A leucine in a helix of the bacterial sulfur carrier protein ThiS lies at the heart of this site, next to a threonine and near charged residues and loops. The binder is an antibody Fv, numbered sequentially along each chain. All structures and binding effects here are computed, and no design has been made or measured.

Target: MKVVINGKSKEIPQDISVKALLEEMGLGRDGVAVAVNRKVVPKSKHLTTGIPDGATIEVIRAVGGG

Starting Fv: VH: QVQLQQSGSELVRPGASVKLSCKASGYTSTASLIHWVKQRPGQGLEWIGTIDFKPGKVYYDEKFKNKATLTVDTSSSTAFMQLSSLTSEDSAVYFCTRTTLPTEDQESKDYWGQGTLVTVSA VL: QAVVTQESALTTSPGETVTLTCRSSTGAITEDHYVNWVQEKPDHFFTGLIGDISNRIPGVPARFSGSLIGHKAALTITGAQTEDESVYFCALWLDSYMVFGGGTKLTVL

Predicted complex (target, then binder):
């Protein structure tokens, strides 16, 4: 499915969680902040939050992470 | 409608292994987690582990980390749990449950399998 | 390891409002947690009621609602019916693991 990640169009697998997306991007560890369609997804909900088709996703490394 | 069909009851000896299956029918395209749950007679529910159906990442309760192995076959929409080194403490009903992940456009949905009775008999 | 605590038993009457609670040993349950409620009917028949704290699963009667009350997750049945006599479990997802509460046996006289 098609999404926009940090302003860039990307194709990602259908039916994945926020956590699965982060792991595919090599960002599955602590120190990442994520918003889906301008809504922050807390770390505790990364695995339990889906990604809608056409979503705008912002991924930011948090302080001290990497 | 999504339905979860679990494999039939098992009567096994101590020390053996058993592989339980949980097949989804009525396909859905939403992201989902498969949880495996243990219920002993007269007891509550114990979480064993969870598998993210895609990409197949697994999360275990520490007590089950050396007892259970979770896998999926995405082409058949089937989740599996293998229980190893069985003892009488493993005699229980085992459930699979599938939770579809909410988005701003979709609500979560919960589906439960009918349970599989495992009896470990000396 | 977290322990999730529910009332062991509650009694209500048809038409009354009853609230079941779910508390975590790790601290307050907040909007940052994933909490769901499930009903066990006779013959080990489980039905999801509430996902993500307050999201009623499609097909679940409107008398069931989920919320946060103080530091706890709550399941409220507004206008209880005799068929609501069941065991109700909450489950809390804590980053990389899930914990079930002990279950609440609801009796409707």
């Amino acid at each position: 499915m098609k999404v926009v990640i940090n302003g860039k169009s990307k194709e990602i697998p259908q039916d994945i969680s926020v956590k699965a997306l982060l792991e595919e991007m090599g960002l599955g560890r602590d120190g990442v902040a994520v918003a889906v369609n301008r809504k922050v997804v807390p770390k505790s909900k990364h695995l339990t939050t889906g990604i809608p088709d056409g979503a705008t996703i912002e991924v930011i490394r948090a302080v001290g992470g990497g | 409608q999504v339905q979860l069909q679990q494999s039939g009851s098992e009567l096994v000896r101590p020390g053996a292994s058993v592989k339980l299956s949980c097949k989804a029918s009525g396909y859905t395209s939403t992201a989902s987690l498969i949880h495996w749950v243990k219920q002993r007679p007269g007891q509550g529910l114990e979480w064993i582990g969870t598998i993210d159906f895609k990409p197949g990442k697994v999360y275990y309760d520490e007590k089950f980390k050396n007892k259970a192995t979770l896998t999926v076959d995405t082409s058949s929409s089937t989740a599996f749990m293998q229980l190893s080194s069985l003892t009488s403490e493993d005699s229980a009903v085992y459930f699979c449950t599938r939770t579809t992940l909410p988005t701003e456009d979709q609500e979560s949905k919960d589906y439960w399998g009918q349970g599989t009775l495992v009896t470990v008999s000396a | 390891q977290a322990v999730v605590t529910q009332e062991s038993a509650l009694t209500t009457s048809p038409g009354e409002t009853v609230t079941l609670t779910c508390r975590s040993s790790t601290g307050a349950i907040t909007e940052d947690h994933y909490v769901n409620w499930v009903q066990e009917k006779p013959d080990h028949f489980f039905t999801g009621l509430i996902g993500d704290i307050s999201n009623r699963i499609p097909g679940v009667p409107a008398r069931f609602s989920g919320s946060l009350i103080g530091h706890k997750a709550a399941l409220t049945i507004t206008g209880a019916q005799t068929e609501d006599e069941s065991v109700y479990f909450c489950a809390l997802w804590l980053d990389s693991y899930m914990v079930f509460g002990g279950g609440t046996k609801l009796t409707v006289l």

Initially, heavy-chain L33, D52 and Y59 and light-chain W93 surround that leucine, target L47, while CDR-H3 lies along target T48 to P52. Each design edits the incumbent, the best design so far.

## Design 1

Heavy-chain L101F + light-chain D32Y is predicted to impair binding. In the incumbent, CDR-H3 L101 rests against target S17, T48, T49 and G50, while CDR-L1 D32 contacts target P42 and forms a backbone hydrogen bond with S44. The variant cannot be placed reliably. Either aromatic ring may be too bulky, and neither edit is kept.

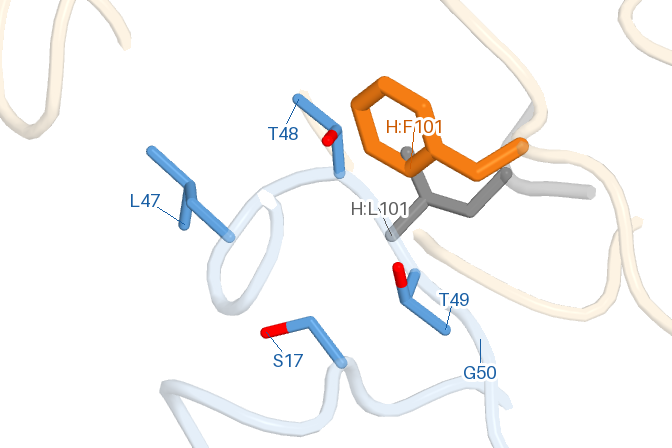
Heavy-chain L101F near target S17 and L47 to G50, with the old side chain gray, the new one orange and target residues blue. In every panel, a dashed line is a polar contact in that particular model; the description keeps to bonds found in a majority of the models.

## Design 2

The predicted outcome of heavy-chain P102I is a gain in binding. This CDR-H3 position keeps its backbone hydrogen bond to target G50 and adds one to T48, plausibly because isoleucine has the amide hydrogen that proline lacks. Elsewhere, light-chain D95 gains a salt bridge to target K19. This becomes the incumbent.

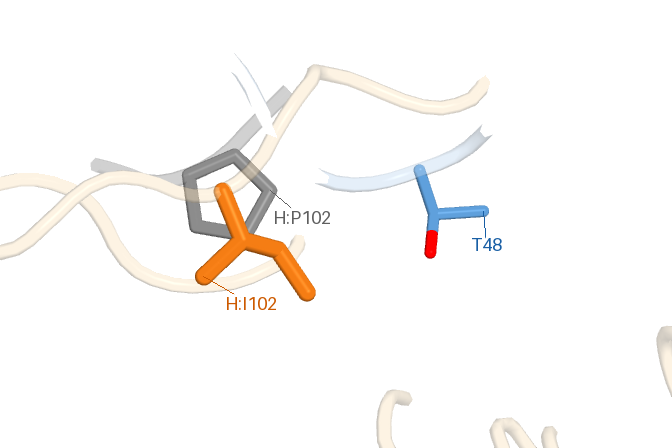
Heavy-chain P102I beside target T48.

## Design 3

Binding with heavy-chain L101G is predicted to worsen sharply. Leucine fills the space between target I16, S17, T48 and G50, and without it no dependable pose emerges. Glycine presumably leaves a cavity and loosens the loop, so L101 stays.

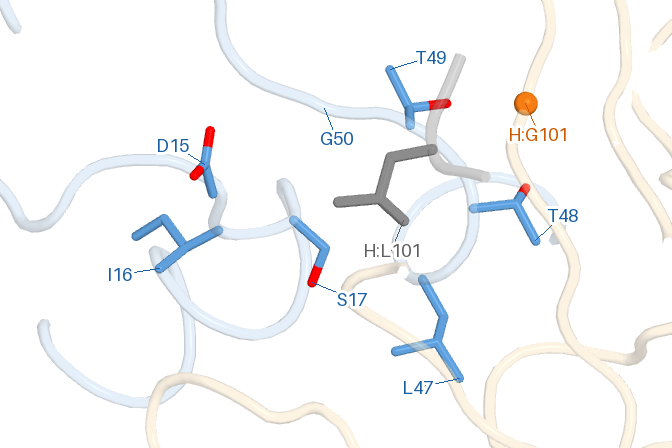
Heavy-chain L101G laid onto the earlier design's pose, with target D15 to S17 and L47 to G50.

## Design 4

If heavy-chain K57R + T99Q is applied, binding is expected to go up. In CDR-H2, K57 only grazes target E23, whereas arginine forms a salt bridge with it and also contacts A20. Q99 in CDR-H3 brushes target T48, and heavy-chain K54 gains a salt bridge to target D15. Both edits carry forward, their separate contributions unresolved.

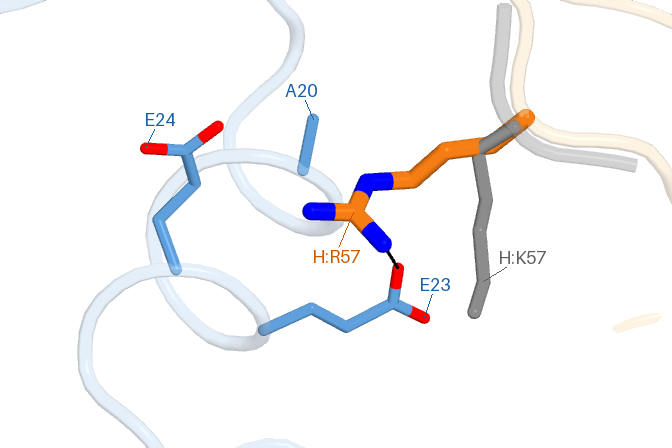
Heavy-chain K57R with target A20, E23 and E24.

## Design 5

For heavy-chain D52R + P55A + Y59W, the computed outcome against the incumbent is strongly negative for binding. Within CDR-H2, Y59 lies against target K19 and L47 and hydrogen-bonds to E23, while D52 and P55 make only glancing contact. The variant has no reliable pose. Crowding or a positive charge near target K19 could be responsible, and all three edits are dropped.

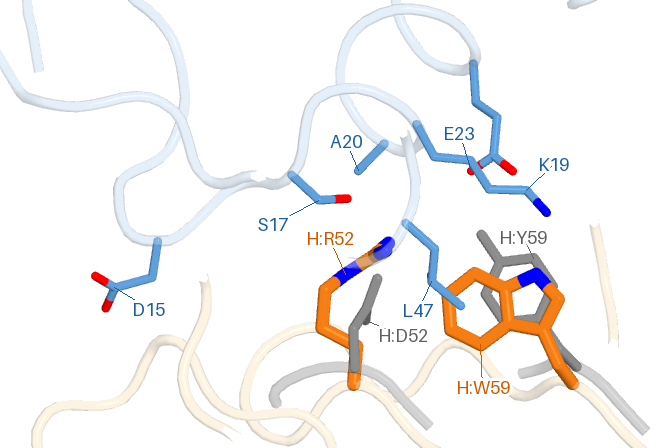
Heavy-chain Y59W and D52R near target K19, A20, E23 and L47.

## Design 6

For binding to the target, light-chain W93F + S96D is predicted to be beneficial. In CDR-L3, the smaller ring retains contact with target T48 but gives up L47. D96 only skims target K19 and L47, although its charge may complement the lysine. The contacts do not clearly explain the gain. Both edits join the incumbent.

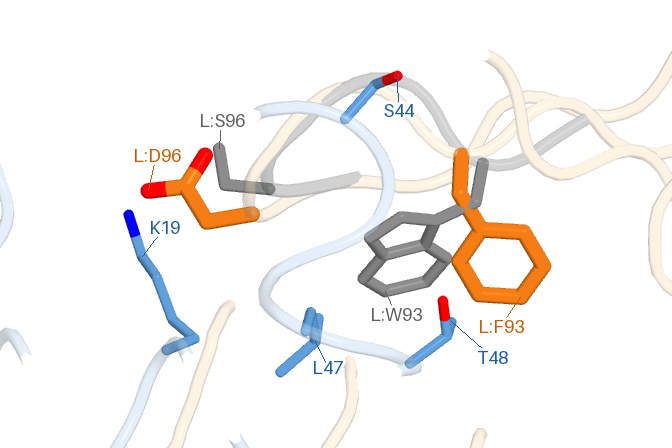
Light-chain W93F and S96D with target K19, S44, L47 and T48.

## Design 7

Heavy-chain P55V + light-chain Y34T + D95E is predicted to improve binding. V55 settles against target P13 and I16, a nonpolar patch that proline hardly reaches. T34 in CDR-L1 keeps tyrosine's contact with target T48 and adds a hydrogen bond. E95 in CDR-L3 retains the salt bridge to target K19 but loses that to K43. All three carry forward, and none can be credited alone.

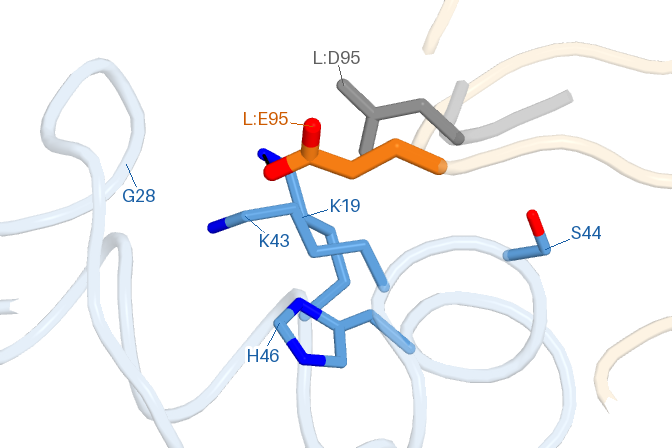
Light-chain D95E with target K19, K43, S44 and H46.

## Design 8

The modelled outcome of heavy-chain R57K is no real change in binding. Lysine preserves both the packing and the salt bridge with target E23, suggesting that either positive side chain serves in this background. R57 remains.

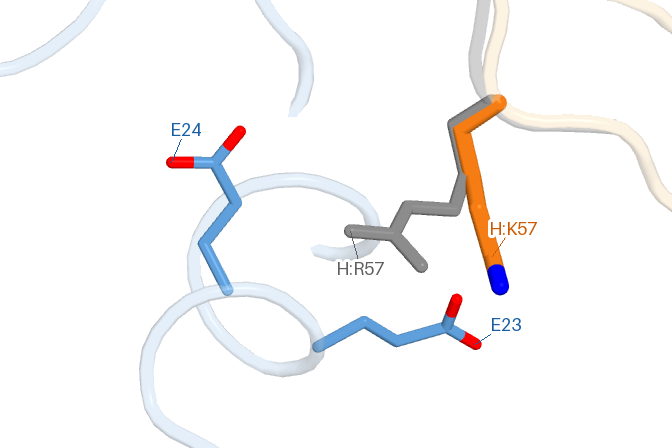
Heavy-chain R57K beside target E23 and E24.

## Design 9

Binding with heavy-chain S32A is predicted to hold. Serine and alanine at this CDR-H1 position both make only marginal contact with target D15, so the hydroxyl appears dispensable. The incumbent stands.

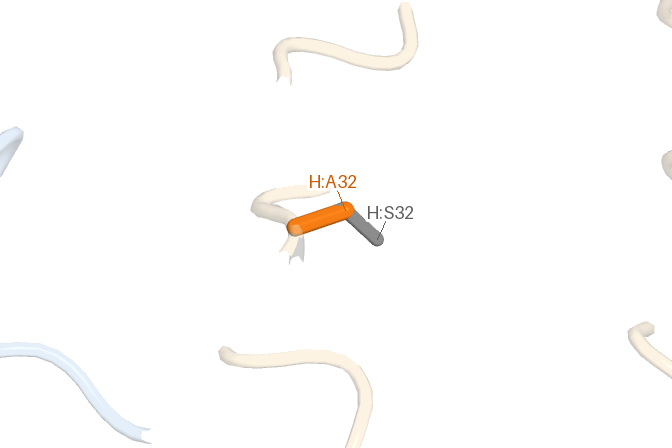
Heavy-chain S32A, with no target residue close enough to be drawn.

## Design 10

If heavy-chain K54S + light-chain E95D is applied, binding is expected to stay flat. K54 lies against target Q14 and D15, whereas serine hydrogen-bonds to their backbone. D95 forms salt bridges with target K43 as well as K19. The added polar contacts bring no evident net gain, and neither edit is adopted.

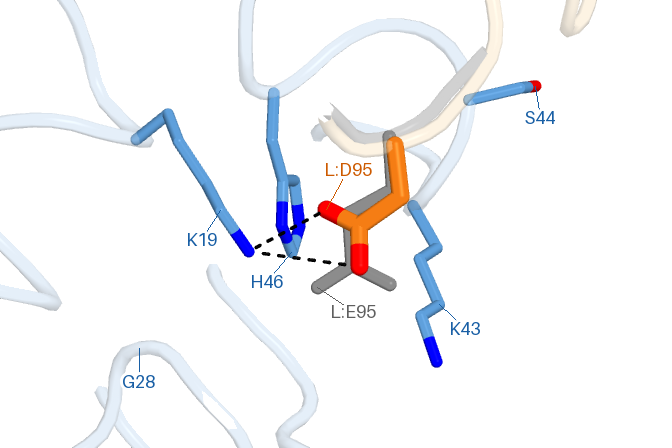
Light-chain E95D with target K19, K43, S44 and H46.

## Design 11

For light-chain T34V + E95D, the computed comparison with the incumbent is negative for binding. Valine resembles threonine in shape but has no hydroxyl; it loses the hydrogen bond and packing with target T48 and contacts K45 instead. Light-chain D52 also loses its salt bridge to target K45. D95 engages both target lysines as in design 10, making T34V the likelier cause, though it is not tested alone. Both edits are discarded.

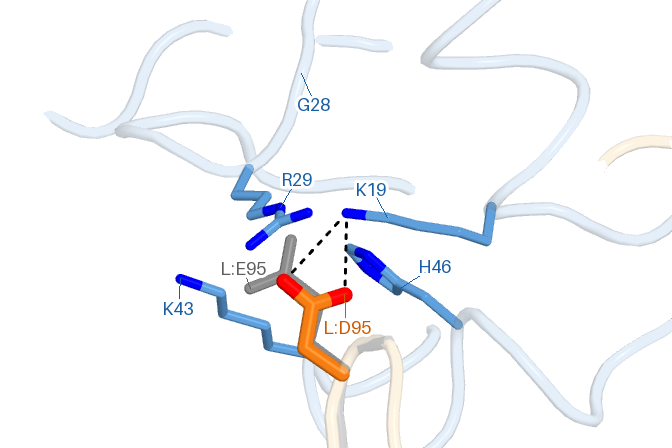
Light-chain E95D with target K19, R29, K43 and H46.

## Design 12

For binding, heavy-chain E104P + light-chain E95D is predicted to be neutral. In CDR-H3, a faint contact with target N37 gives way to an equally faint one with P52, suggesting that position 104 contributes little here. D95 again pairs with target K19 and K43. The incumbent is unchanged.

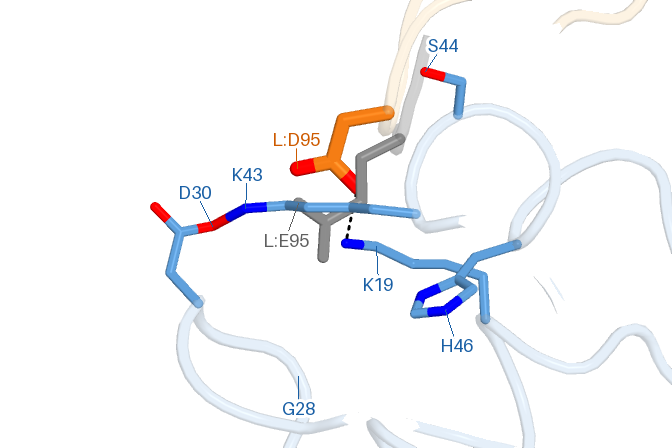
Light-chain E95D with target K19, D30, K43 and H46.

## Design 13

Heavy-chain Q99S is expected to make no difference to binding. Glutamine's slight contact with target T48 disappears, while heavy-chain I102 gains packing there. The long side chain seems unnecessary, but with no gain from shortening it, Q99 stays.

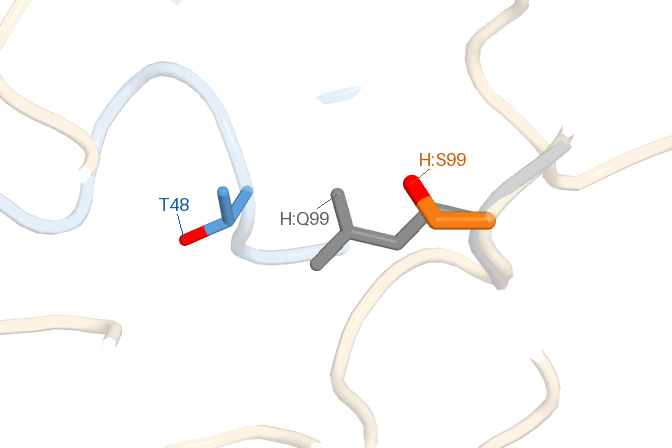
Heavy-chain Q99S near target T48.

## Design 14

The predicted outcome of heavy-chain A31S is a loss of binding. Both side chains sit against target D15, but neighboring heavy-chain T30 loses its hydrogen bond to that aspartate. The added hydroxyl may disturb the local fit of CDR-H1, and alanine is retained.

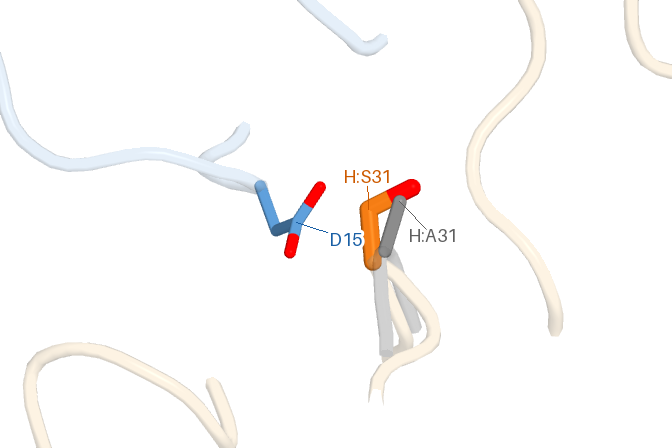
Heavy-chain A31S beside target D15.

## Design 15

Binding with heavy-chain K54S + light-chain Y97T is expected to hold. S54 keeps contact with target D15 and hydrogen-bonds to the Q14 backbone. In CDR-L3, tyrosine and threonine alike merely brush target L47. Both positions appear tolerant, and neither edit is kept.

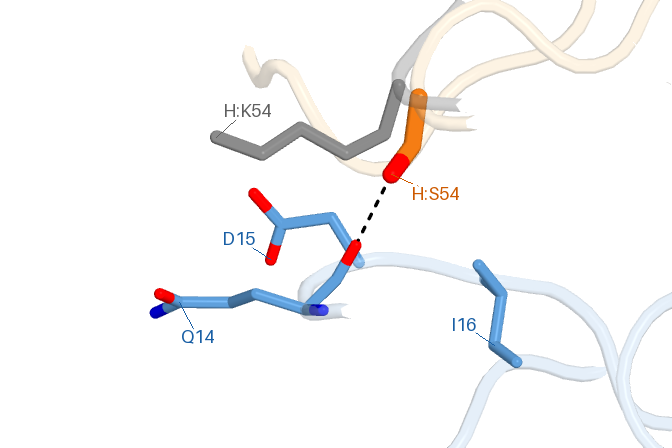
Heavy-chain K54S with target Q14, D15 and I16.

## What the predictions favor

The best design is design 7, which carries heavy-chain P55V + K57R + T99Q + P102I and light-chain Y34T + W93F + D95E + S96D. It is predicted to bind far better than the start, with a confidently modelled interface.

Final Fv: VH: QVQLQQSGSELVRPGASVKLSCKASGYTSTASLIHWVKQRPGQGLEWIGTIDFKVGRVYYDEKFKNKATLTVDTSSSTAFMQLSSLTSEDSAVYFCTRQTLITEDQESKDYWGQGTLVTVSA VL: QAVVTQESALTTSPGETVTLTCRSSTGAITEDHTVNWVQEKPDHFFTGLIGDISNRIPGVPARFSGSLIGHKAALTITGAQTEDESVYFCALFLEDYMVFGGGTKLTVL

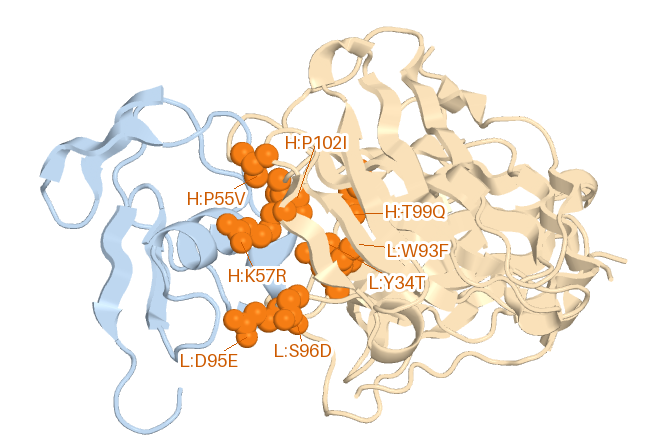
The final complex, with the target pale blue, the binder pale orange and side chains that differ from the start as orange spheres.

At the center, the predictions favor leucine at heavy-chain 101 and isoleucine, rather than proline, at 102, whose backbone pairs with target T48 and G50. Target T48 also appears to suit a small hydroxyl side chain at light-chain 34 and phenylalanine at light-chain 93, while heavy-chain L33 and Y59 cover target L47.

Around the rim, the models favor complementary charges: arginine or lysine at heavy-chain 57 for target E23, either acidic residue at light-chain 95 for target K19, and light-chain D52 for target K45. Heavy-chain V55 suits the nonpolar target P13 and I16, and heavy-chain T30 and A31 meet target D15.

The predictions argue against glycine at heavy-chain 101 and serine at heavy-chain 31. Bulkier residues at heavy-chain 52, 59 or 101 or light-chain 32, and loss of the hydroxyl at light-chain 34, also warrant caution, although each is tried only in combination.